The target is a DUF3992 domain-containing protein from Sutcliffiella, and the sequence shown may be one domain of it. The binder is an antibody Fv, with one heavy and one light variable domain. Residues are numbered sequentially along each chain, not by an antibody scheme.

Target: MSVVTWCFEKEREKVTDSFSGHFSLGCGEENVVLWESNKSVAVCTLSVFLAESCGEGVTVQVVDRKGCVETFTVTTNNTRSRTFKNVKEIRVTCEPGLQSFFCYGRYCCDVHYFI

Starting design, heavy then light: VH: QVQLTESGPGLVAPSQSLSITCTVSGFSLTSFGVHWVRQPPGKGLEWLVVILADGSTKYNSALKSRLSISKDNSKSQVFLKMNSLQTDDTAMYYCARERHFEYWGQGTTLTVSS VL: DIELTQSPATLSVTPGDSVSLSCRASQSVYVKLHWYQQKSHESPRLLIKYADERESGIPSRFSGSGSGTDFTLSINSVETEDFGMYFCQQRENGVATFGGGTKLEIK

Here is the predicted structure of the unmutated complex.
Amino acid sequence: MSVVTWCFEKEREKVTDSFSGHFSLGCGEENVVLWESNKSVAVCTLSVFLAESCGEGVTVQVVDRKGCVETFTVTTNNTRSRTFKNVKEIRVTCEPGLQSFFCYGRYCCDVHYFI
Amino acid sequence: QVQLTESGPGLVAPSQSLSITCTVSGFSLTSFGVHWVRQPPGKGLEWLVVILADGSTKYNSALKSRLSISKDNSKSQVFLKMNSLQTDDTAMYYCARERHFEYWGQGTTLTVSS
Amino acid sequence: DIELTQSPATLSVTPGDSVSLSCRASQSVYVKLHWYQQKSHESPRLLIKYADERESGIPSRFSGSGSGTDFTLSINSVETEDFGMYFCQQRENGVATFGGGTKLEIK
């Protein structure tokens, strides 16, 4: 158990990225990509705020690297936050309806991965 | 480049009808709706009506009985009609693109005078 | 319909002053309150959307705050190009309403 174990047990560097954005979608616009990663993502914490929507809300789709899709809904004037693993893509669908002219919201994401 | 341009008759007698046109470029009327807003001289802004990309419409309830809106997607034109004009309909008439009213035309003046 | 009341009707200031413009809604619009500037002989220009979100290209001296029924547009260190009319707008339930406006003029 010497300095040589240093080469085999070298800690991977944890990288944290934080980013935010907005989305503006026409009523019924589907699967619009908000963010796509070309790197492995260990953990992603996503927060979505919905200010305006045509129907009951928007559907958020989180696609992992295996192609599995998790979905959740954000209703107007509310924020939902969830944590996901192995994220490849985040998409939004503006549910159709007559309550407004379009869907508008904000999102932010904290992403943690190792190099 | 997104542009909107209003055109209209300028001067109209009371009790007549107004027809004004908004000609758009840089976007498709099948993708974005268009609002009409007026401003009497020296006064504030009054929203009139919207026609959405799918052709559905919403009207200012106080003016609904006198207003109609239509569009021709192939000509990139939106048409506003207002009936039974009175002198207090004298205003600058603007068209503006949804979603956030981030693009406005230069406006066209309507004077209603006998 | 939701009514928007702007106050004061007129603000007379010297360039370099900081000012606040008020907009009050007759019922809650949550954060769906937007601000426009209109200079003399020009079309309105979007400044702030959703209470506090500055539109691209708008100087950082403009800021917005508030939620529910009470909203404020602040201009830090007014410049000569800032004189003109300021309107608030809401679009709740697919109906747009503008406030009566505040005139910002040179003292």

The site combines target strands (His22, Ser24, Phe49, Ala51, Glu52, Asn77, Tyr104, Arg106) with loops (Thr76 and Gly97 to Phe102). In the starting model, the heavy chain mostly surrounds target Phe101 and Phe102. Heavy Arg99 also hydrogen-bonds to target Ser24. The light chain covers the strands, where light Tyr50, Asp52 and Glu53 meet target Glu52, Tyr104 and Arg106.

All structures and binding outcomes here are computed, not measured: each verdict is a prediction that rests on how a modelled interface scores. Each variant is compared with the current lead, the best design so far.

## Variant 1: light Y50I

Once light Y50I is made, the binder is predicted to grip the target about as tightly as the starting design does. Light Tyr50, in CDR-L2, packs against target Ala51 and Tyr104, hydrogen-bonds to Glu52, and reaches Arg106 through its backbone. Ile50 keeps the packing but loses both hydrogen bonds. Small packing gains nearby, including heavy Trp47 on target Phe101, may offset that loss. The starting design remains the current lead.

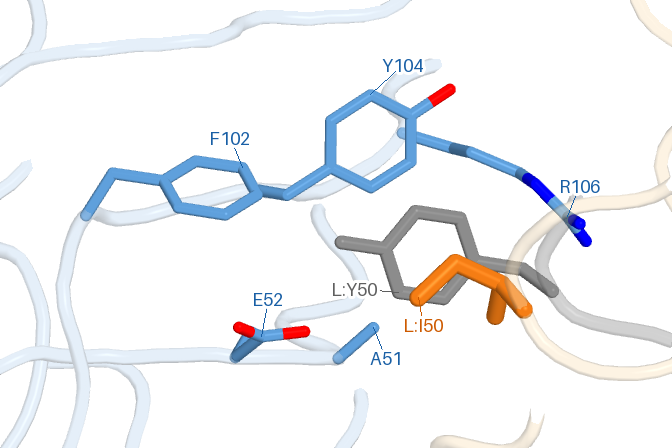
Light Y50I, with the old side chain in gray, the new one in orange and target residues Ala51, Glu52, Phe102, Tyr104 and Arg106 in blue. Dashes in these pictures mark polar contacts in a single prediction; the text follows the consensus of the predictions, so the two can differ.

## Variant 2: light K32R

So here's the deal with the light K32R variant: it is predicted to bind the target better. Light Lys32, in CDR-L1, only packs against target Glu52. Arg32 keeps that contact and adds hydrogen bonds to the backbone of Ala51 and to Asn77. Both side chains are positive, so the likely advantage is arginine's greater capacity for hydrogen bonding. K32R is carried forward in the new current lead.

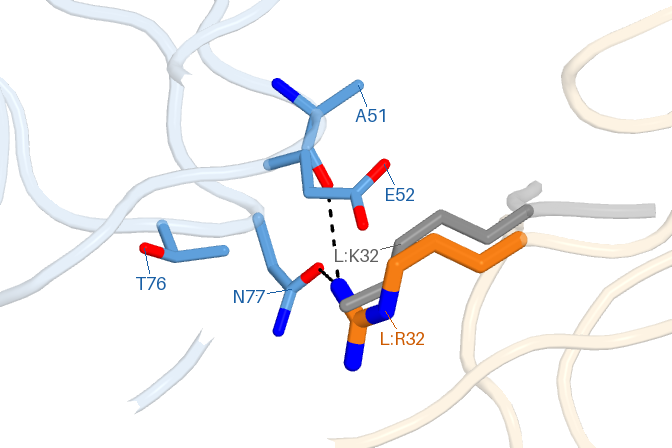
Light K32R beside target residues Ala51, Glu52, Thr76 and Asn77.

## Variant 3: light Y30G + light R32K

For light Y30G + light R32K, predicted binding deteriorates relative to the current lead. Both edits sit in CDR-L1. Tyr30 packs on target Asn77, while Gly30 makes no lasting contact. Lys32 returns to packing on Glu52 alone, without arginine's hydrogen bonds to Ala51 and Asn77. Glycine has no side chain to offer, so both edits plausibly contribute, but the pair cannot be separated. The current lead stays as it was.

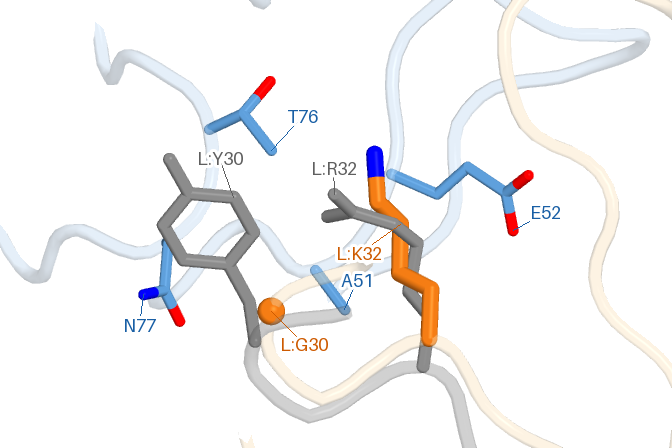
Light Y30G and R32K beside target residues Ala51, Glu52, Thr76 and Asn77.

## Variant 4: heavy S56H + light Y30H

Where heavy S56H + light Y30H is made, this binder's predicted affinity climbs. Heavy Ser56, in CDR-H2, has no steady contact with the target, whereas His56 packs against target Leu98. Light His30 still packs on Asn77, as Tyr30 does, and also hydrogen-bonds to it. Histidine can both pack and hydrogen-bond, which may suit this mixed surface. The two edits are not tested apart, so neither earns the credit alone. Both are carried forward.

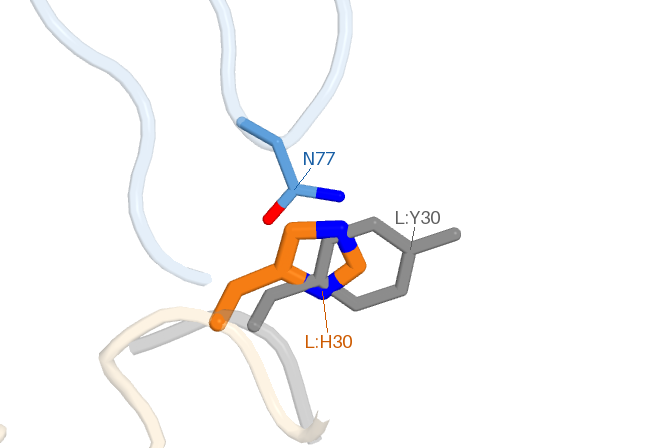
Light Y30H beside target residue Asn77.

## Variant 5: heavy R99P

Once heavy R99P is made, the binder is expected to grip the target far more loosely than the current lead does. Arg99, in CDR-H3, hydrogen-bonds to target Ser24, packs on Leu25 and Phe102, and forms a salt bridge with Glu29. Pro99 keeps only the packing on Phe102. Proline is uncharged and cannot replace the salt bridge, which may be part of the cost. The whole pose also shifts, however, and heavy His100 and light Lys49 both lose their packing on Tyr104. The edit is dropped.

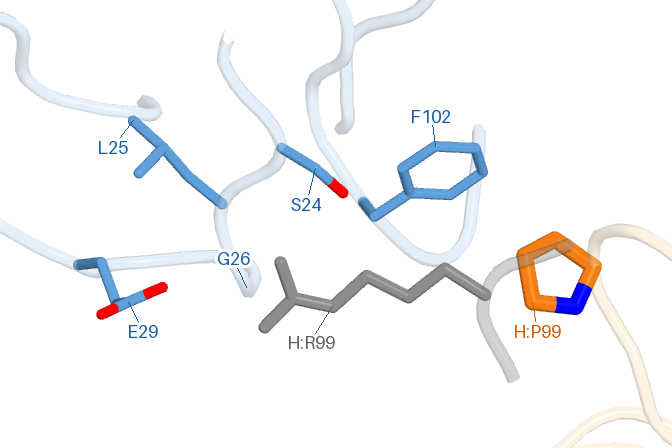
Heavy R99P beside target residues Ser24, Leu25, Gly26, Glu29 and Phe102.

## Variant 6: heavy R99P + light A96L

So here's the deal with the heavy R99P + light A96L variant: it is predicted to bind the target worse. Pro99 again keeps Phe102 and gives up arginine's contacts with Ser24, Leu25 and Glu29. Light residue 96, in CDR-L3, has no steady contact as either alanine or leucine. Heavy Lys58 and Glu98 gain packing on target Phe101, but light Lys49, Tyr50 and Glu53 each lose a packing contact. Those light-chain losses may outweigh the gains. The current lead is unchanged.

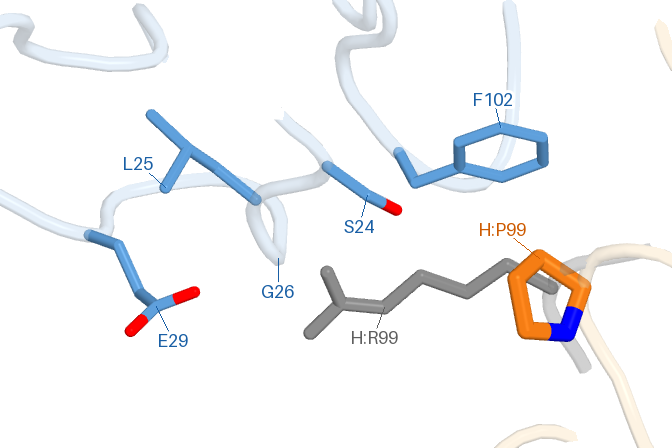
Heavy R99P, from the variant that also carries light A96L, beside target residues Ser24, Leu25, Gly26, Glu29 and Phe102.

## Variant 7: light H30T + light V31L

For light H30T + light V31L, predicted binding deteriorates relative to the current lead. In CDR-L1, Thr30 still packs on target Asn77, and now on Phe49, but loses histidine's hydrogen bond. Leu31 keeps valine's packing on Phe49 and adds Arg106. Nearby, light Glu53 loses its salt bridge with Arg106, a plausible cost because it pairs opposite charges. The edits come together, so the blame cannot be divided. Neither is kept.

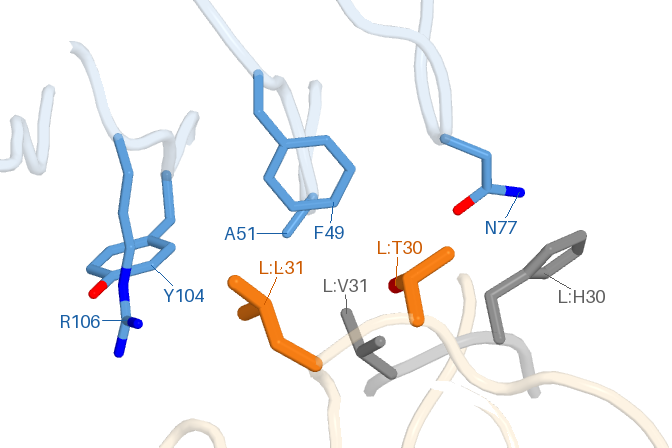
Light H30T and V31L beside target residues Phe49, Ala51, Asn77, Tyr104 and Arg106.

## Variant 8: heavy R99K + light V95F

Where heavy R99K + light V95F is made, this binder's predicted affinity slips. Heavy Lys99 keeps a hydrogen bond to the Ser24 side chain and packing on Phe102, but loses the Ser24 backbone, Leu25 and the salt bridge with Glu29. Lysine is also positive, so charge alone does not seem to reproduce arginine's contacts. Light Val95, in CDR-L3, makes only slight contact with target Phe101, and Phe95 makes no steady one. The current lead stands.

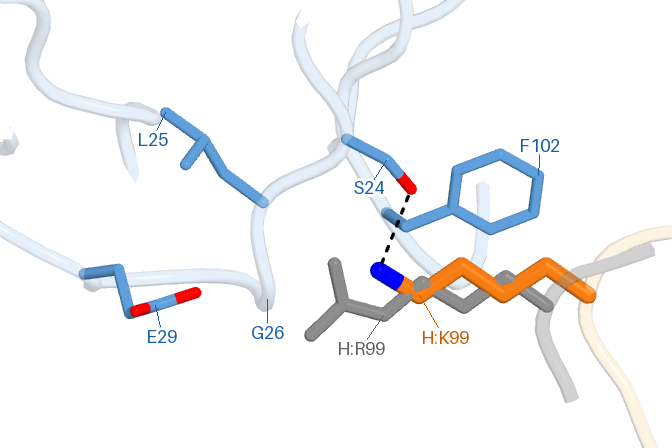
Heavy R99K beside target residues Ser24, Leu25, Gly26, Glu29 and Phe102.

## Variant 9: heavy F32Y

Once heavy F32Y is made, the binder is predicted to grip the target about as tightly as the current lead does. Residue 32, in CDR-H1, has no steady target contact before or after the edit. The change adds a hydroxyl to a similar aromatic ring away from the target, which fits the flat result. The edit is not carried forward.

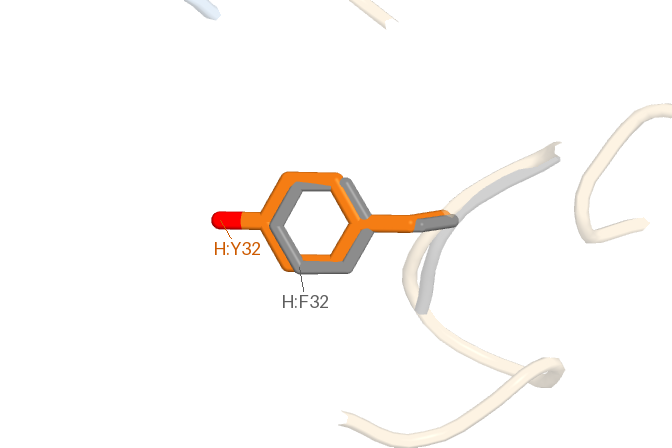
Heavy F32Y, with no target residue close enough to be drawn.

## Variant 10: light V31F + light K49A

So here's the deal with the light V31F + light K49A variant: it is predicted to bind the target far worse. Phe31 keeps valine's packing on target Phe49. Lys49, a framework residue, packs on Tyr104, while Ala49 only grazes Arg106. Light His30 also loses its hydrogen bond to Asn77. Alanine may be too small to cover Tyr104, but the paired edit leaves the cause open. The current lead remains.

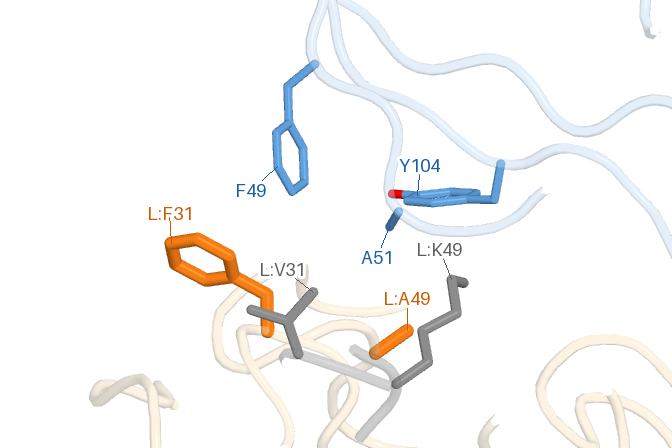
Light V31F and K49A beside target residues Phe49, Ala51 and Tyr104.

## Variant 11: heavy R99P + light V95T

For heavy R99P + light V95T, predicted binding deteriorates sharply relative to the current lead. Pro99 keeps Phe102 but none of arginine's other contacts, and light Thr95 loses valine's faint touch on Phe101. The pose shifts, taking away heavy His100's packing on Tyr104 and light His30's hydrogen bond to Asn77. Light Arg32 gains a salt bridge with Glu52, which evidently does not compensate. Neither edit is kept.

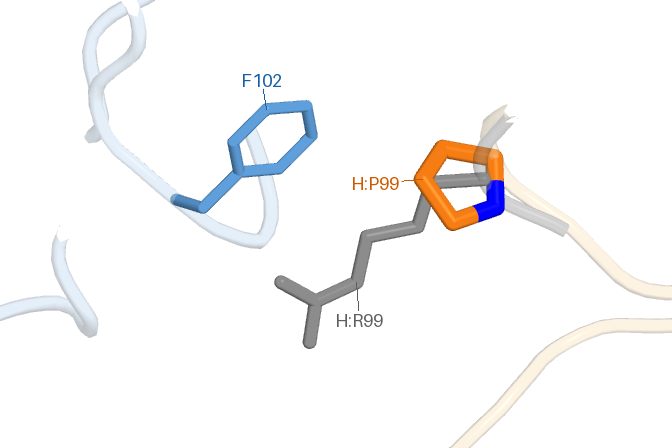
Heavy R99P, from the variant that also carries light V95T, with the old binder laid onto the new pose and target residue Phe102 drawn.

## Variant 12: light N93V

Where light N93V is made, this binder's predicted affinity slips. Asn93, in CDR-L3, touches target Gln99 only lightly, and Val93 does the same. The one listed loss is light Tyr50's packing on Glu52, some way from the edit. The contacts do not clearly explain the drop. Asn93 stays in the current lead.

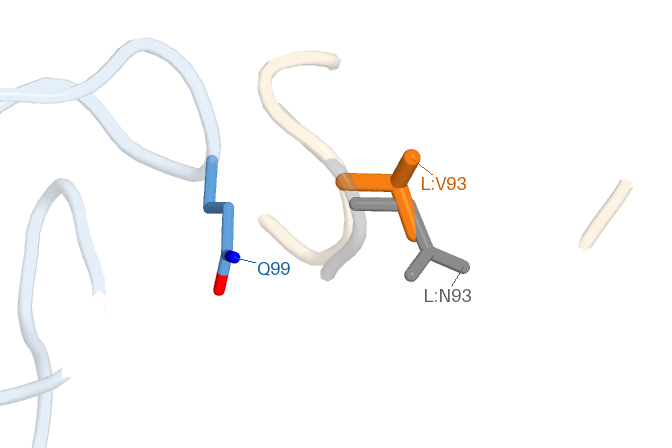
Light N93V beside target residue Gln99.

## Variant 13: heavy L52G + heavy R99P

Once heavy L52G + heavy R99P is made, the binder is predicted to grip the target more tightly than the current lead does. Leu52, in CDR-H2, packs on target Phe101, while Gly52 only grazes it. Pro99 again keeps Phe102 alone. This time heavy His56 and Lys58 both gain packing on Phe101, and Lys58 adds a hydrogen bond to the backbone of Gln99. Glycine's small size may give these neighbors room. R99P alone fares far worse on the same lead, so L52G makes the difference once proline is present; L52G alone is untested. Both edits are carried forward.

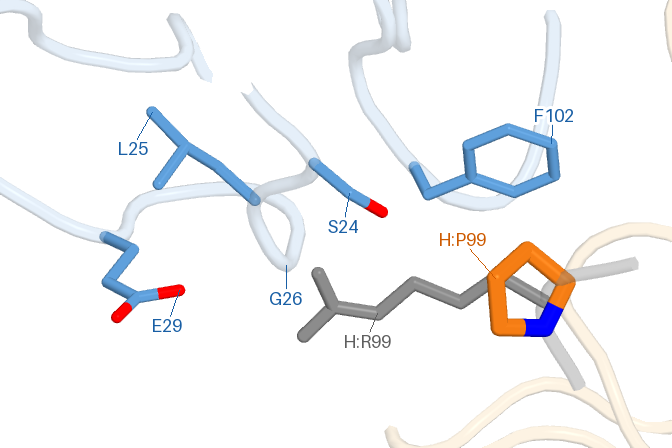
Heavy R99P, from the variant that also carries heavy L52G, beside target residues Ser24, Leu25, Gly26, Glu29 and Phe102.

## Variant 14: heavy G52H

So here's the deal with the heavy G52H variant: it is predicted to bind the target far worse. His52 has no steady target contact of its own. Around it, heavy Val50 loses its packing on Phe101, and heavy His56 loses both Leu98 and Phe101. The likely reason is bulk: a large side chain at 52 seems to disturb the neighbors that hold this loop. Gly52 stays.

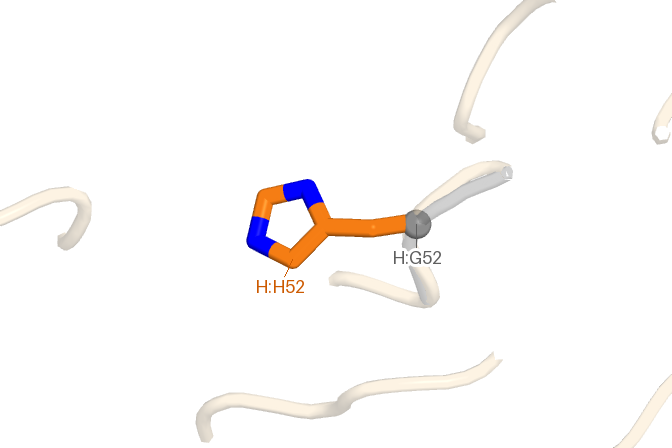
Heavy G52H, with the old binder laid onto the new pose and no target residue close enough to be drawn.

## Variant 15: light N93L

For light N93L, predicted binding persists unchanged relative to the current lead. Leu93 touches target Gln99 as lightly as Asn93 does, and no other contact changes. With so little contact at stake, a flat result is unsurprising. The current lead keeps Asn93.

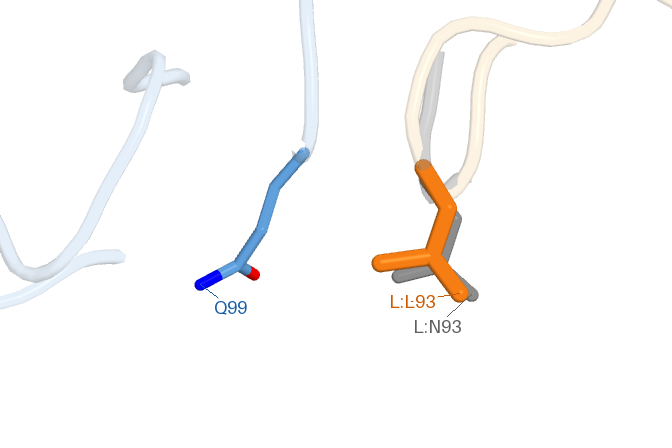
Light N93L beside target residue Gln99.

## Variant 16: heavy H56Y + light Y50I

Where heavy H56Y + light Y50I is made, this binder's predicted affinity slips a long way. Before the edits, heavy His56 packs on target Leu98 and Phe101, while light Tyr50 packs on Ala51, Glu52 and Tyr104 and hydrogen-bonds to Glu52. Afterwards the model settles on no reliable placement, so there are no new contacts to interpret, and the two edits cannot be told apart. Both are dropped.

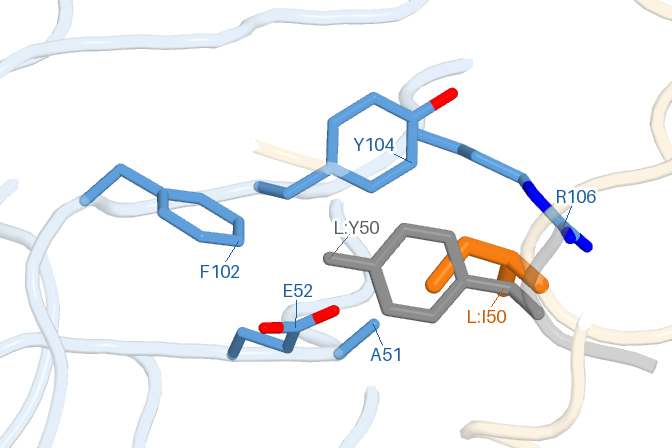
Light Y50I, from the variant that also carries heavy H56Y, beside target residues Ala51, Glu52, Phe102, Tyr104 and Arg106.

## Variant 17: light K49L

Once light K49L is made, the binder is predicted to grip the target about as tightly as the current lead does. In this lead, Lys49 only brushes target Tyr104 and Arg106. Leu49 packs properly on Tyr104, a reasonable match between a greasy side chain and an aromatic one, yet the extra packing brings no predicted gain. Lys49 stays.

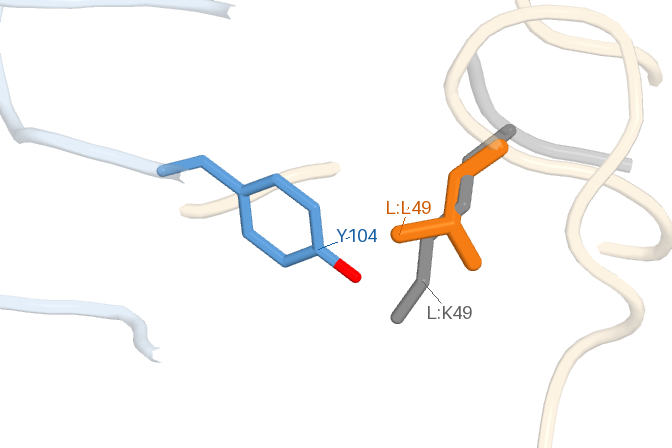
Light K49L beside target residue Tyr104.

## Variant 18: light Y50P + light E53L

So here's the deal with the light Y50P + light E53L variant: it is predicted to bind the target worse. In CDR-L2, Pro50 keeps packing on Tyr104 and gains backbone hydrogen bonds to Tyr104 and Arg106, but loses Ala51 and Glu52. Leu53 still packs on His22 and Tyr104 but gives up glutamate's hydrogen bonds to both, and its salt bridge with Arg106. Leucine has no charge to pair with that arginine, a plausible cost, though the edits are not separated. The current lead is unchanged.

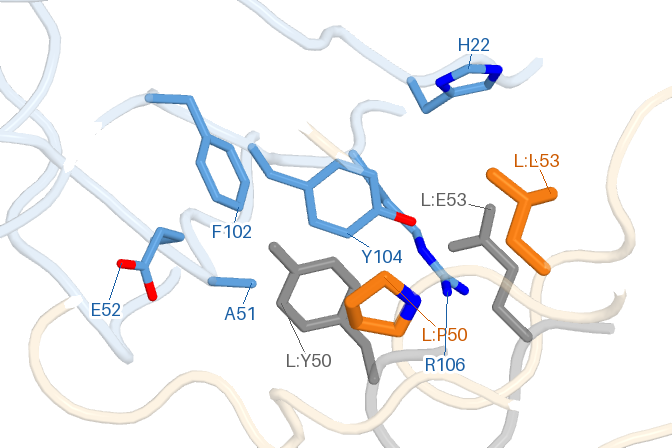
Light Y50P and E53L beside target residues His22, Ala51, Glu52, Phe102, Tyr104 and Arg106.

## The best design

The best design is the lead set by variant 13. It carries heavy L52G, S56H and R99P with light Y30H and K32R, and is predicted to bind far better than the starting design.

Final design, heavy then light: VH: QVQLTESGPGLVAPSQSLSITCTVSGFSLTSFGVHWVRQPPGKGLEWLVVIGADGHTKYNSALKSRLSISKDNSKSQVFLKMNSLQTDDTAMYYCAREPHFEYWGQGTTLTVSS VL: DIELTQSPATLSVTPGDSVSLSCRASQSVHVRLHWYQQKSHESPRLLIKYADERESGIPSRFSGSGSGTDFTLSINSVETEDFGMYFCQQRENGVATFGGGTKLEIK

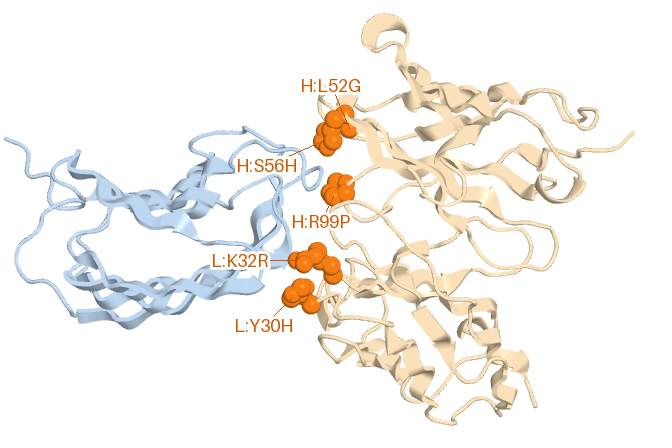
The whole final complex, with the target in pale blue, the binder in pale orange and the side chains that differ from the start as orange spheres.

## What this target wants from a binder

The predictions favor a heavy chain that closes around the target's Leu98 to Phe102 loop. Val50, His56 and Lys58 do much of this in the final model, with Lys58 also hydrogen-bonding to the loop's backbone. Position 52 favors glycine alongside Pro99, and histidine there is best avoided. At position 99, proline looks good only with Gly52; beside Leu52 it fares worse every time, whether alone or with a light-chain edit. Arginine suits the Leu52 background, and lysine looks like a poor substitute, though it is tried only with another edit.

On the light chain, position 32 favors arginine, which can reach Glu52, Ala51 and Asn77 together. Position 30 seems to want a side chain that packs on Asn77 and hydrogen-bonds to it, as histidine does; glycine and threonine appear only in weaker pairs. An acidic residue at 53 looks worth keeping opposite Arg106, as does Asp52, which forms a salt bridge there and is never edited. Tyr50 tolerates isoleucine in the starting design, but changes there in later leads come only within losing pairs.

Some positions offer little. Heavy Phe32 and light Asn93 hardly meet the target, and no edit at either helps. Light position 49 accepts leucine, while alanine appears only in a much weaker pair. The broader lesson is to judge an edit with its neighbors: a residue that looks harmful in one setting can belong to the best design in another.